# Fitting a nanobody to the helical face of a YlbF family regulator

A protein surface that mixes hydrophobic and charged side chains poses a chemical problem: a binder must cover the nonpolar groups without leaving the neighbouring charges stripped of water and unpaired. The helical site on this YlbF family regulator from Chloroflexota is such a surface, with leucines and methionines lying among acidic, basic and polar residues.

Target sequence: MPTTNVTAEISVDDLLSAVAKLDETELARFEVGYEQIWLHRRSVSDPEAMEIVDSHRLSPQQQVRLRELLFKNREDSLTAAEEQELDSYMTTMDQALEDTAAELLRLAASRQQIPQTTP

Starting nanobody: QVKLQESGGGLVQPGESLTLSCAVSVRRIYLYSLGWYRQAPGKQREMVASISGGGSTNYLDSVKGRFTVSRDNTKNTVKLQMNSLKPEDTAIYYCNAWREVDGERLDYWGQGTQVTVSS

All structures and effects on binding described here are inferred by computation, not observed in experiments. Residues are numbered sequentially along each chain, without an antibody numbering scheme. Every mutation is in the nanobody, whose binding loops are CDR1, CDR2 and CDR3. Each candidate is made from, and compared with, the working design, meaning the best one so far.

## 1. Position 107

Asp107 to Ser changes a CDR3 residue that has a backbone hydrogen bond with target Asn73. The mutation is predicted to be advantageous and enters the working design. The pose shifts but the same bond persists, so this contact does not explain the gain.

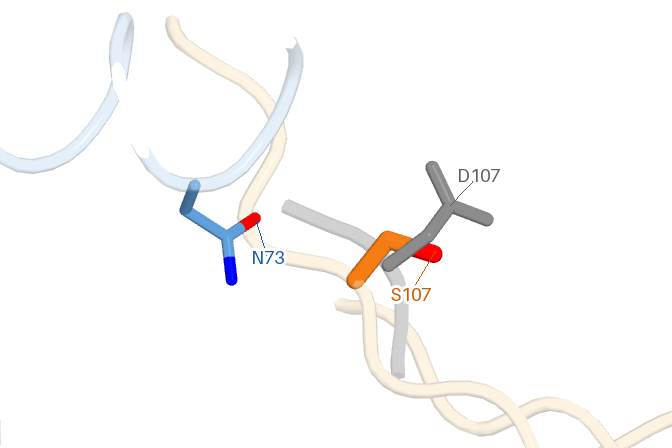
Asp107 to Ser beside target Asn73, with the old side chain gray, the new one orange and the target blue. These views use one predicted model apiece and draw its polar contacts as dashes; a bond that most other predictions lack is treated as absent in the text.

## 2. Positions 28, 55, 56 and 108

Arg28 to Lys comes with Gly55 to Tyr, Ser56 to Pro and Tyr108 to Asp. In CDR1, Arg28 forms salt bridges with target Asp94 and Glu98. Tyr108 in CDR3 grazes target Asn73, while the CDR2 pair has no stable contact. The combination is predicted to be severely damaging and is dropped. No reliable pose emerges, and the cause cannot be assigned to one mutation.

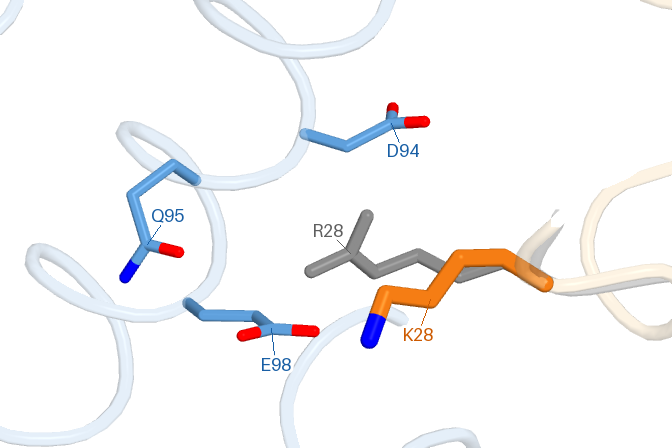
Arg28 to Lys, overlaid on the earlier pose near target Asp94, Gln95 and Glu98.

## 3. Positions 56 and 105 to 107

This candidate combines Ser56 to Arg, Arg105 to Pro, Leu106 to Asn and Ser107 to Thr. In CDR3, Leu106 rests against target Leu70, Asn73 and Met90, flanked by the lightly touching Arg105 and the backbone bond at Ser107. Predicted binding diminishes sharply, and the working design stands. The nanobody cannot be placed with confidence, perhaps because asparagine suits the nonpolar patch poorly or proline distorts the loop.

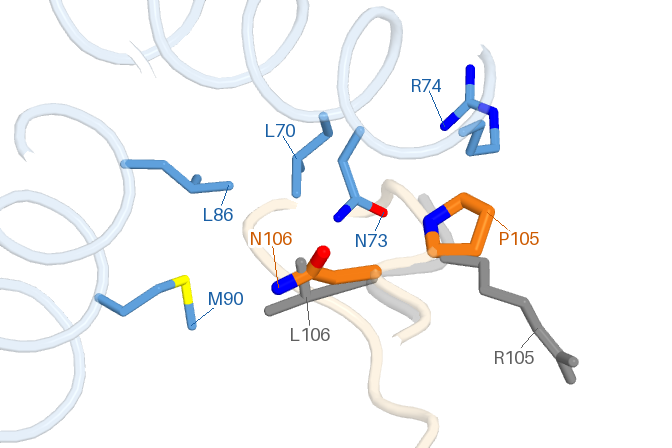
Leu106 to Asn and Arg105 to Pro, overlaid on the earlier pose near target Leu70, Asn73, Arg74, Leu86 and Met90.

## 4. Positions 56 and 99

Ser56 to Gly, outside the interface, accompanies Arg99 to Trp in CDR3. Arg99 lies against target Met90 and pairs with the charge of target Asp94. The pair of mutations is predicted to be highly damaging and is discarded. No convincing complex results, plausibly because tryptophan adds bulk and cannot replace the salt bridge.

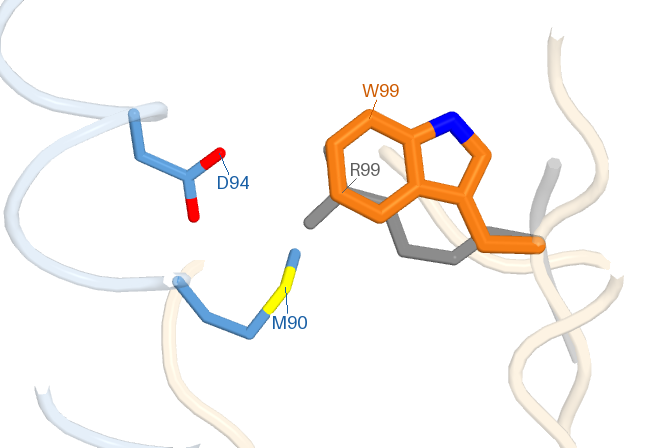
Arg99 to Trp, overlaid on the earlier pose near target Met90 and Asp94.

## 5. Positions 101 and 108

Val101 to Ile enlarges a CDR3 residue nestled against target Leu70, Met90 and Met93, while Tyr108 to Met replaces the ring near target Asn73. Together they are predicted to diminish binding and are not kept. In a shifted pose, Ile101 loses target Met93 and Met108 has no lasting partner. Isoleucine may fit less well, although its effect is not isolated.

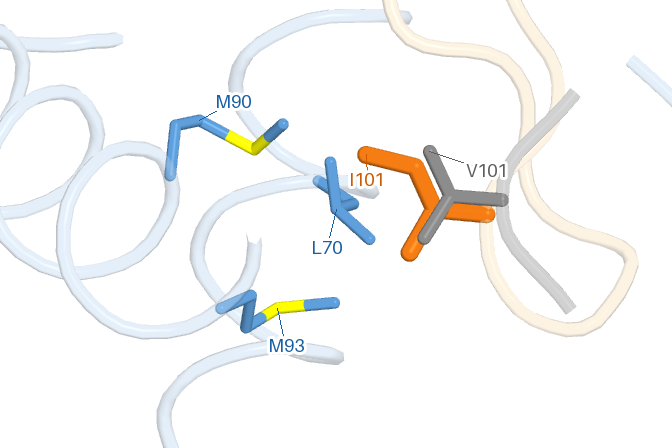
Val101 to Ile among target Leu70, Met90 and Met93.

## 6. Positions 27 and 31

Arg27 to His and Leu31 to Phe alter CDR1 residues that only brush target Thr91 and Asp94, respectively. This candidate is predicted to boost binding and becomes the working design.

The pose moves, and His27 lies against target Thr91 and Asp94, hydrogen bonding to the latter. Phe31 meets target Asp14, Ser17, Ala18, Asp94 and Leu97, and the nanobody's Val2 gains a backbone hydrogen bond with target Asp87. The rings probably turn a loose edge into a closely fitted one.

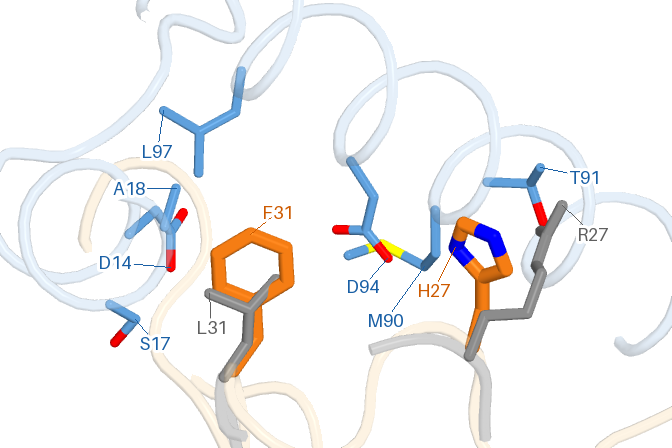
Arg27 to His and Leu31 to Phe with target Asp14, Ser17, Ala18, Met90, Thr91, Asp94 and Leu97.

## 7. Positions 28, 31, 102 and 108

Arg28 to His and Phe31 to Asn replace the salt bridge partner of target Glu98 and the ring on target Leu97. Asp102 to Asn and Tyr108 to Thr change CDR3 residues with only glancing contacts. The set is predicted to be damaging and is left behind. As the pose shifts, Asn31 hydrogen bonds to target Asp94 and His27 loses its hold there. The salt bridge and ring packing also vanish, which likely outweighs the new bond.

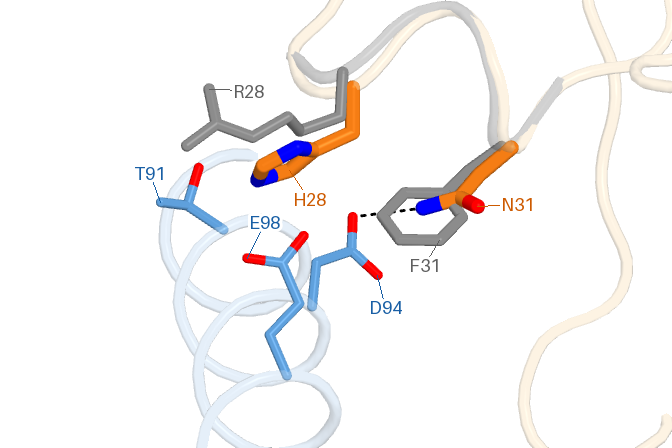
Arg28 to His and Phe31 to Asn with target Thr91, Asp94 and Glu98.

## 8. Positions 27 and 100

His27 to Arg is paired with Glu100 to His in CDR3. His27 hydrogen bonds to target Asp94, whereas Glu100 scarcely reaches target Asp14. Binding is predicted to diminish, so neither is retained. Arg27 bonds to target Thr91 in an altered pose, and His100 grazes target Ala28. Losing the His27 contacts and the backbone bond at nanobody Val2 may account for the decline.

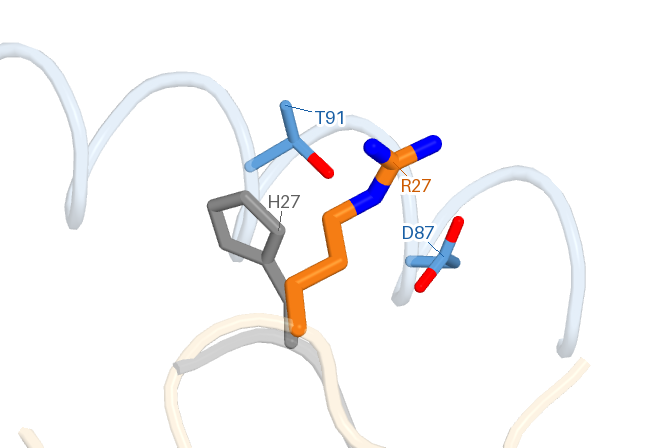
His27 to Arg near target Asp87 and Thr91.

## 9. Positions 99, 102, 104 and 107

CDR3 receives Arg99 to Asn, Asp102 to Asn, Glu104 to Asp and Ser107 to His. Here Arg99 forms salt bridges with target Asp14 and Asp94, and Glu104 with target Arg74. Asp102 touches only lightly, and Ser107 has its backbone bond. The candidate is predicted to be very damaging and is set aside. It has no dependable pose, and the lost Arg99 charge is one possible cause.

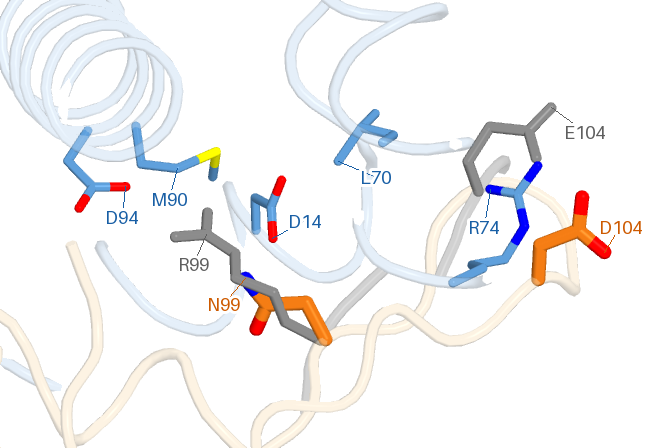
Arg99 to Asn and Glu104 to Asp, overlaid on the earlier pose near target Asp14, Leu70, Arg74, Met90 and Asp94.

## 10. Positions 27, 31, 58 and 102

His27 to Arg and Phe31 to Leu remove the rings beside target Asp94. Asn58 to Asp alters a noncontacting CDR2 residue, and Asp102 to Leu one that skims target residues 6 to 9. The combination is predicted to be tolerated, with little net change, and the working design stays.

In the new pose, Arg27 and Leu31 barely reach the target, but Leu102 settles against target Gln63, Leu66 and Arg67, with a backbone hydrogen bond to the last. A gain in CDR3 may be masking a loss in CDR1.

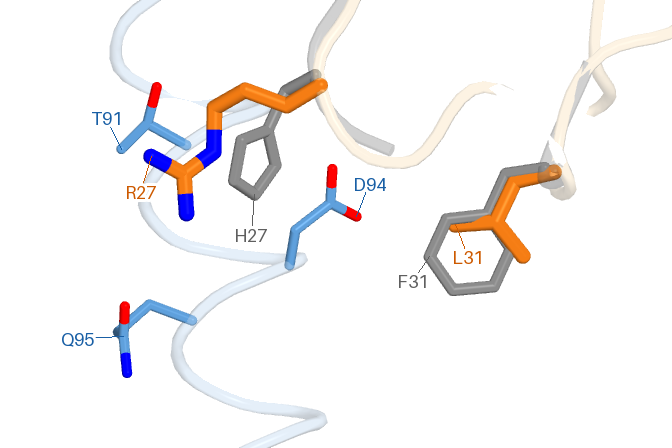
Phe31 to Leu and His27 to Arg near target Thr91, Asp94 and Gln95.

## 11. Position 55

Gly55 to Phe adds a ring at a CDR2 position with no persistent contact. Predicted binding is essentially unchanged, and the mutation is not carried forward. Phe55 also finds no partner, which probably explains the tolerance.

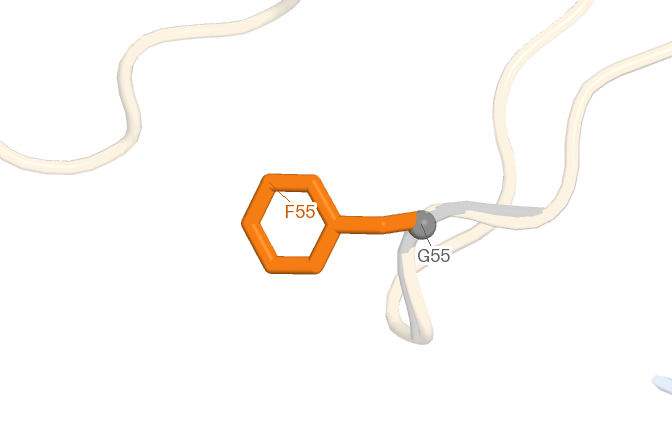
Gly55 to Phe, with no target residue close enough to draw.

## 12. Positions 102 and 105 to 107

Asp102 to Leu now comes with Arg105 to Lys, Leu106 to Phe and Ser107 to Gly. Asp102 and Arg105 make marginal contacts, Leu106 covers target Leu70, Asn73 and Met90, and Ser107 bonds to that asparagine. These mutations are predicted to be advantageous, and all join the working design.

The pose adjusts, with Leu102 against target Gln63, Leu66 and Arg67, and Phe106 extending its coverage to target Leu86. Lys105 and Gly107 have no stable contacts. Elsewhere in the nanobody, Val101 reaches target Leu66 and Arg28 gains a backbone hydrogen bond with target Asp94. Broader hydrophobic packing is the likely benefit, though no single mutation can take the credit.

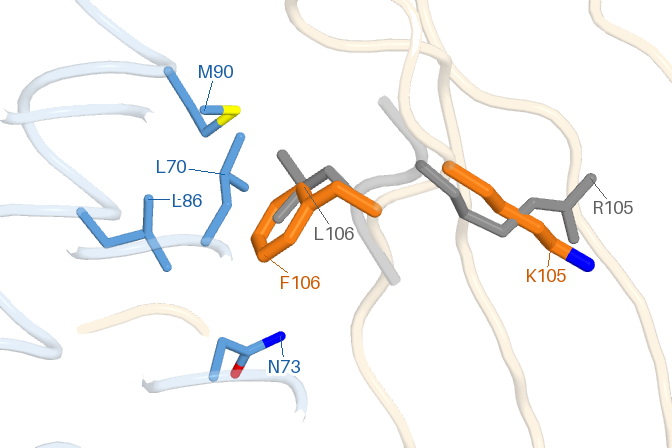
Leu106 to Phe and Arg105 to Lys with target Leu70, Asn73, Leu86 and Met90.

## 13. Positions 27 and 31

His27 to Arg and Phe31 to Leu restore the starting CDR1. Beforehand, His27 engages target Thr91 and Asp94, and Phe31 target Asp94 and Leu97. The reversion is predicted to diminish binding greatly and is rejected. Leu31 still meets target Leu97, but both positions lose target Asp94. Hydrogen bonds from nanobody Arg28 to target Asp94 and from nanobody Tyr108 to target Asp87 also disappear, suggesting that the rings support contacts beyond their own.

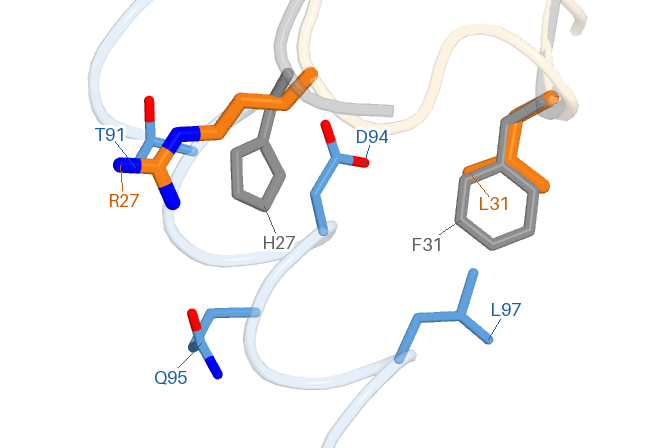
Phe31 to Leu and His27 to Arg with target Thr91, Asp94, Gln95 and Leu97.

## 14. Positions 102, 104, 106 and 107

The mutations are Leu102 to Val, Glu104 to Asp, Phe106 to Tyr and Gly107 to Ala. Leu102 and Phe106 pack around target Leu66 and Leu86, respectively, Glu104 pairs with target Arg74, and Gly107 is free. The set is predicted to be strongly damaging and is not adopted.

The pose shifts, and Val102 holds target Arg67 but loses target Gln63 and Leu66. Asp104 keeps the salt bridge, Ala107 grazes target Asn73, and Tyr106 adds a hydrogen bond to target Asp87. That bond may not repay the lost packing and the cost of taking a hydroxyl out of water.

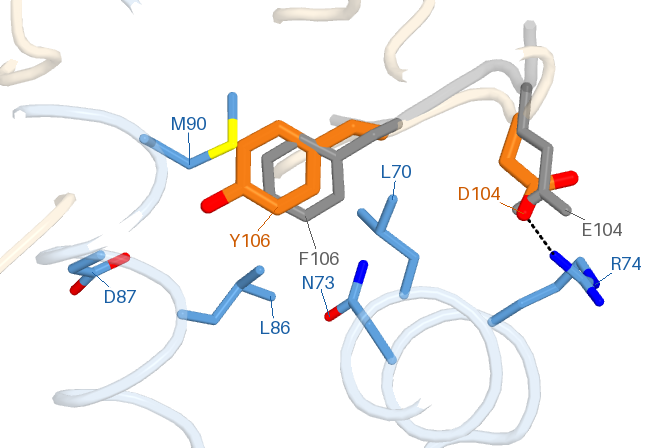
Phe106 to Tyr and Glu104 to Asp with target Leu70, Asn73, Arg74, Leu86, Asp87 and Met90.

## 15. Position 107

Gly107 to Ser changes a residue with no steady partner. It is predicted to diminish binding, so glycine stays. Ser107 likewise has no partner, and nanobody Lys3 even gains a salt bridge with target Asp87. The contacts do not explain the result, though glycine may permit a more favorable loop shape.

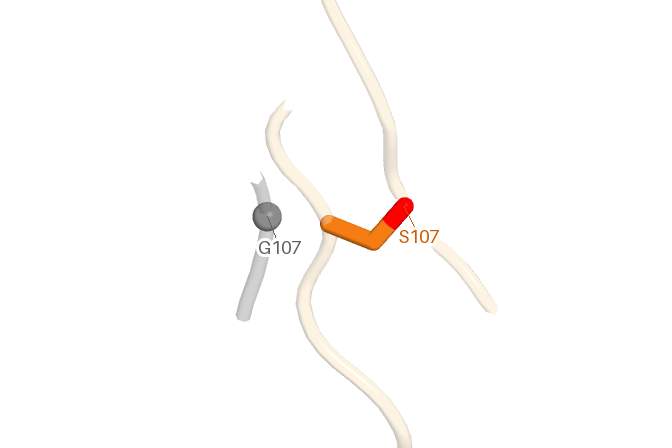
Gly107 to Ser, with no target residue near enough to show.

## 16. Positions 53, 54, 100 and 106

Gly53 to Ser and Gly54 to Leu in CDR2, along with Glu100 to Pro, affect noncontacting residues. Phe106 to Asp replaces the ring on target Leu70, Asn73, Leu86 and Met90. Predicted binding diminishes steeply, and the candidate is dropped. No trustworthy pose remains. A carboxylate facing a largely nonpolar patch is a likely cause, although altered loop backbones could contribute.

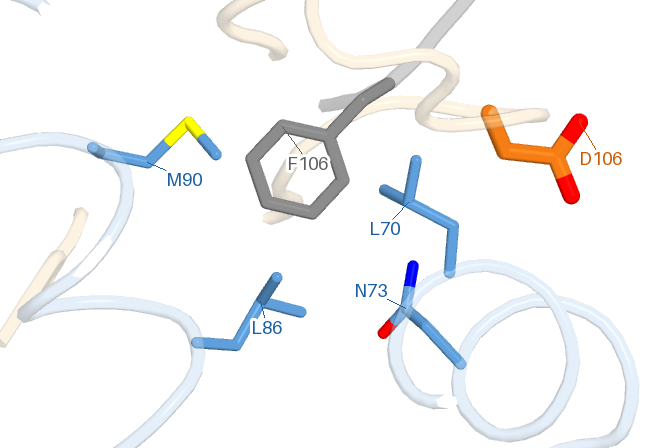
Phe106 to Asp, overlaid on the earlier pose near target Leu70, Asn73, Leu86 and Met90.

## 17. Positions 32 and 108

Tyr32 to Arg changes a CDR1 residue that brushes target Met90, and Tyr108 to Trp one that hydrogen bonds to target Asp87. The pair is predicted to be severely damaging and is discarded. Arg32 forms a salt bridge with target Asp94, but the pose moves and nanobody His27 and Arg28 lose their hydrogen bonds there, with Arg28 gaining one to target Gln95. Trp108 has no stable contact. The new salt bridge seems a poor exchange for the existing network.

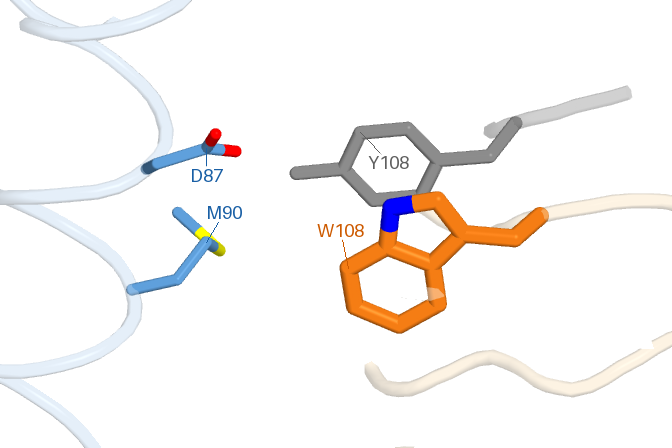
Tyr108 to Trp near target Asp87 and Met90.

## 18. Positions 28, 31, 55 and 106

Arg28 to Lys, Phe31 to Leu, Gly55 to Ser and Phe106 to Tyr are combined. Arg28 and Phe31 both engage target Asp94, Gly55 is free, and Phe106 covers the patch beside target Asn73. The candidate is predicted to diminish binding markedly, leaving the working design in place.

In a shifted pose, Lys28 keeps the salt bridge to target Glu98 but loses the backbone bond to target Asp94, which Leu31 also leaves. Tyr106 trades packing against target Asn73 for a hydrogen bond to target Asp87. Nanobody Tyr30 and Leu102 lose target Glu98 and Gln63, respectively. These scattered losses probably add up.

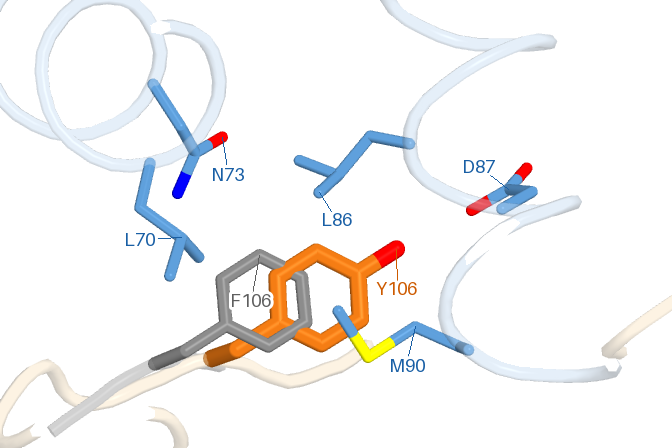
Phe106 to Tyr with target Leu70, Asn73, Leu86, Asp87 and Met90.

## What this target wants from a binder

Candidate 12 is the best overall, with far better predicted binding than the start and an interface modelled with moderate confidence. It carries Arg27 to His, Leu31 to Phe, Asp102 to Leu, Arg105 to Lys, Leu106 to Phe and Asp107 to Gly.

Final nanobody: QVKLQESGGGLVQPGESLTLSCAVSVHRIYFYSLGWYRQAPGKQREMVASISGGGSTNYLDSVKGRFTVSRDNTKNTVKLQMNSLKPEDTAIYYCNAWREVLGEKFGYWGQGTQVTVSS

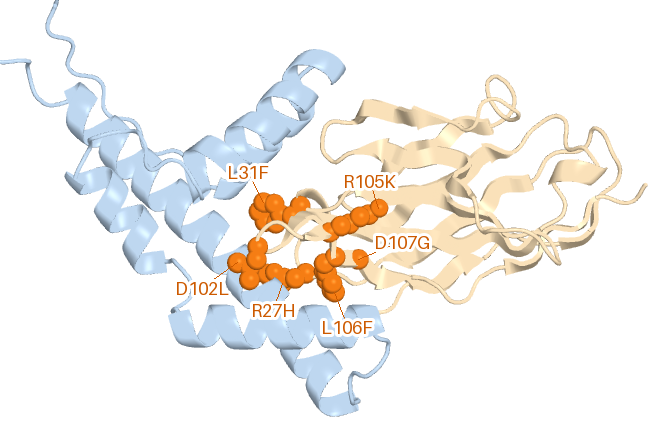
The final complex, with the target pale blue, the nanobody pale orange and side chains that differ from the start as orange spheres.

The predictions favor a hydrophobic CDR3 surface, with Val101, Leu102 and Phe106 together covering target Leu66, Leu70, Leu86, Met90 and Met93. Complementary polar groups surround it: Arg99 for target Asp94, Glu104 for target Arg74, and Tyr108 for target Asp87. Glycine is preferred to serine at nanobody position 107.

In CDR1, they favor the rings of His27 and Phe31 along target Thr91, Asp94 and Leu97, with nanobody Arg28 and Tyr30 engaging target Glu98. Framework Gln1 and Val2 add hydrogen bonds to target Glu83 and Asp87, while CDR2 supplies no stable contact.

The predictions disfavor candidates that put polar groups at nanobody position 106, replace Arg99 or remove the CDR1 rings, although this evidence comes from combined mutations. They also argue against adding a hydrogen bond or salt bridge at the expense of close packing or the network around target Asp94.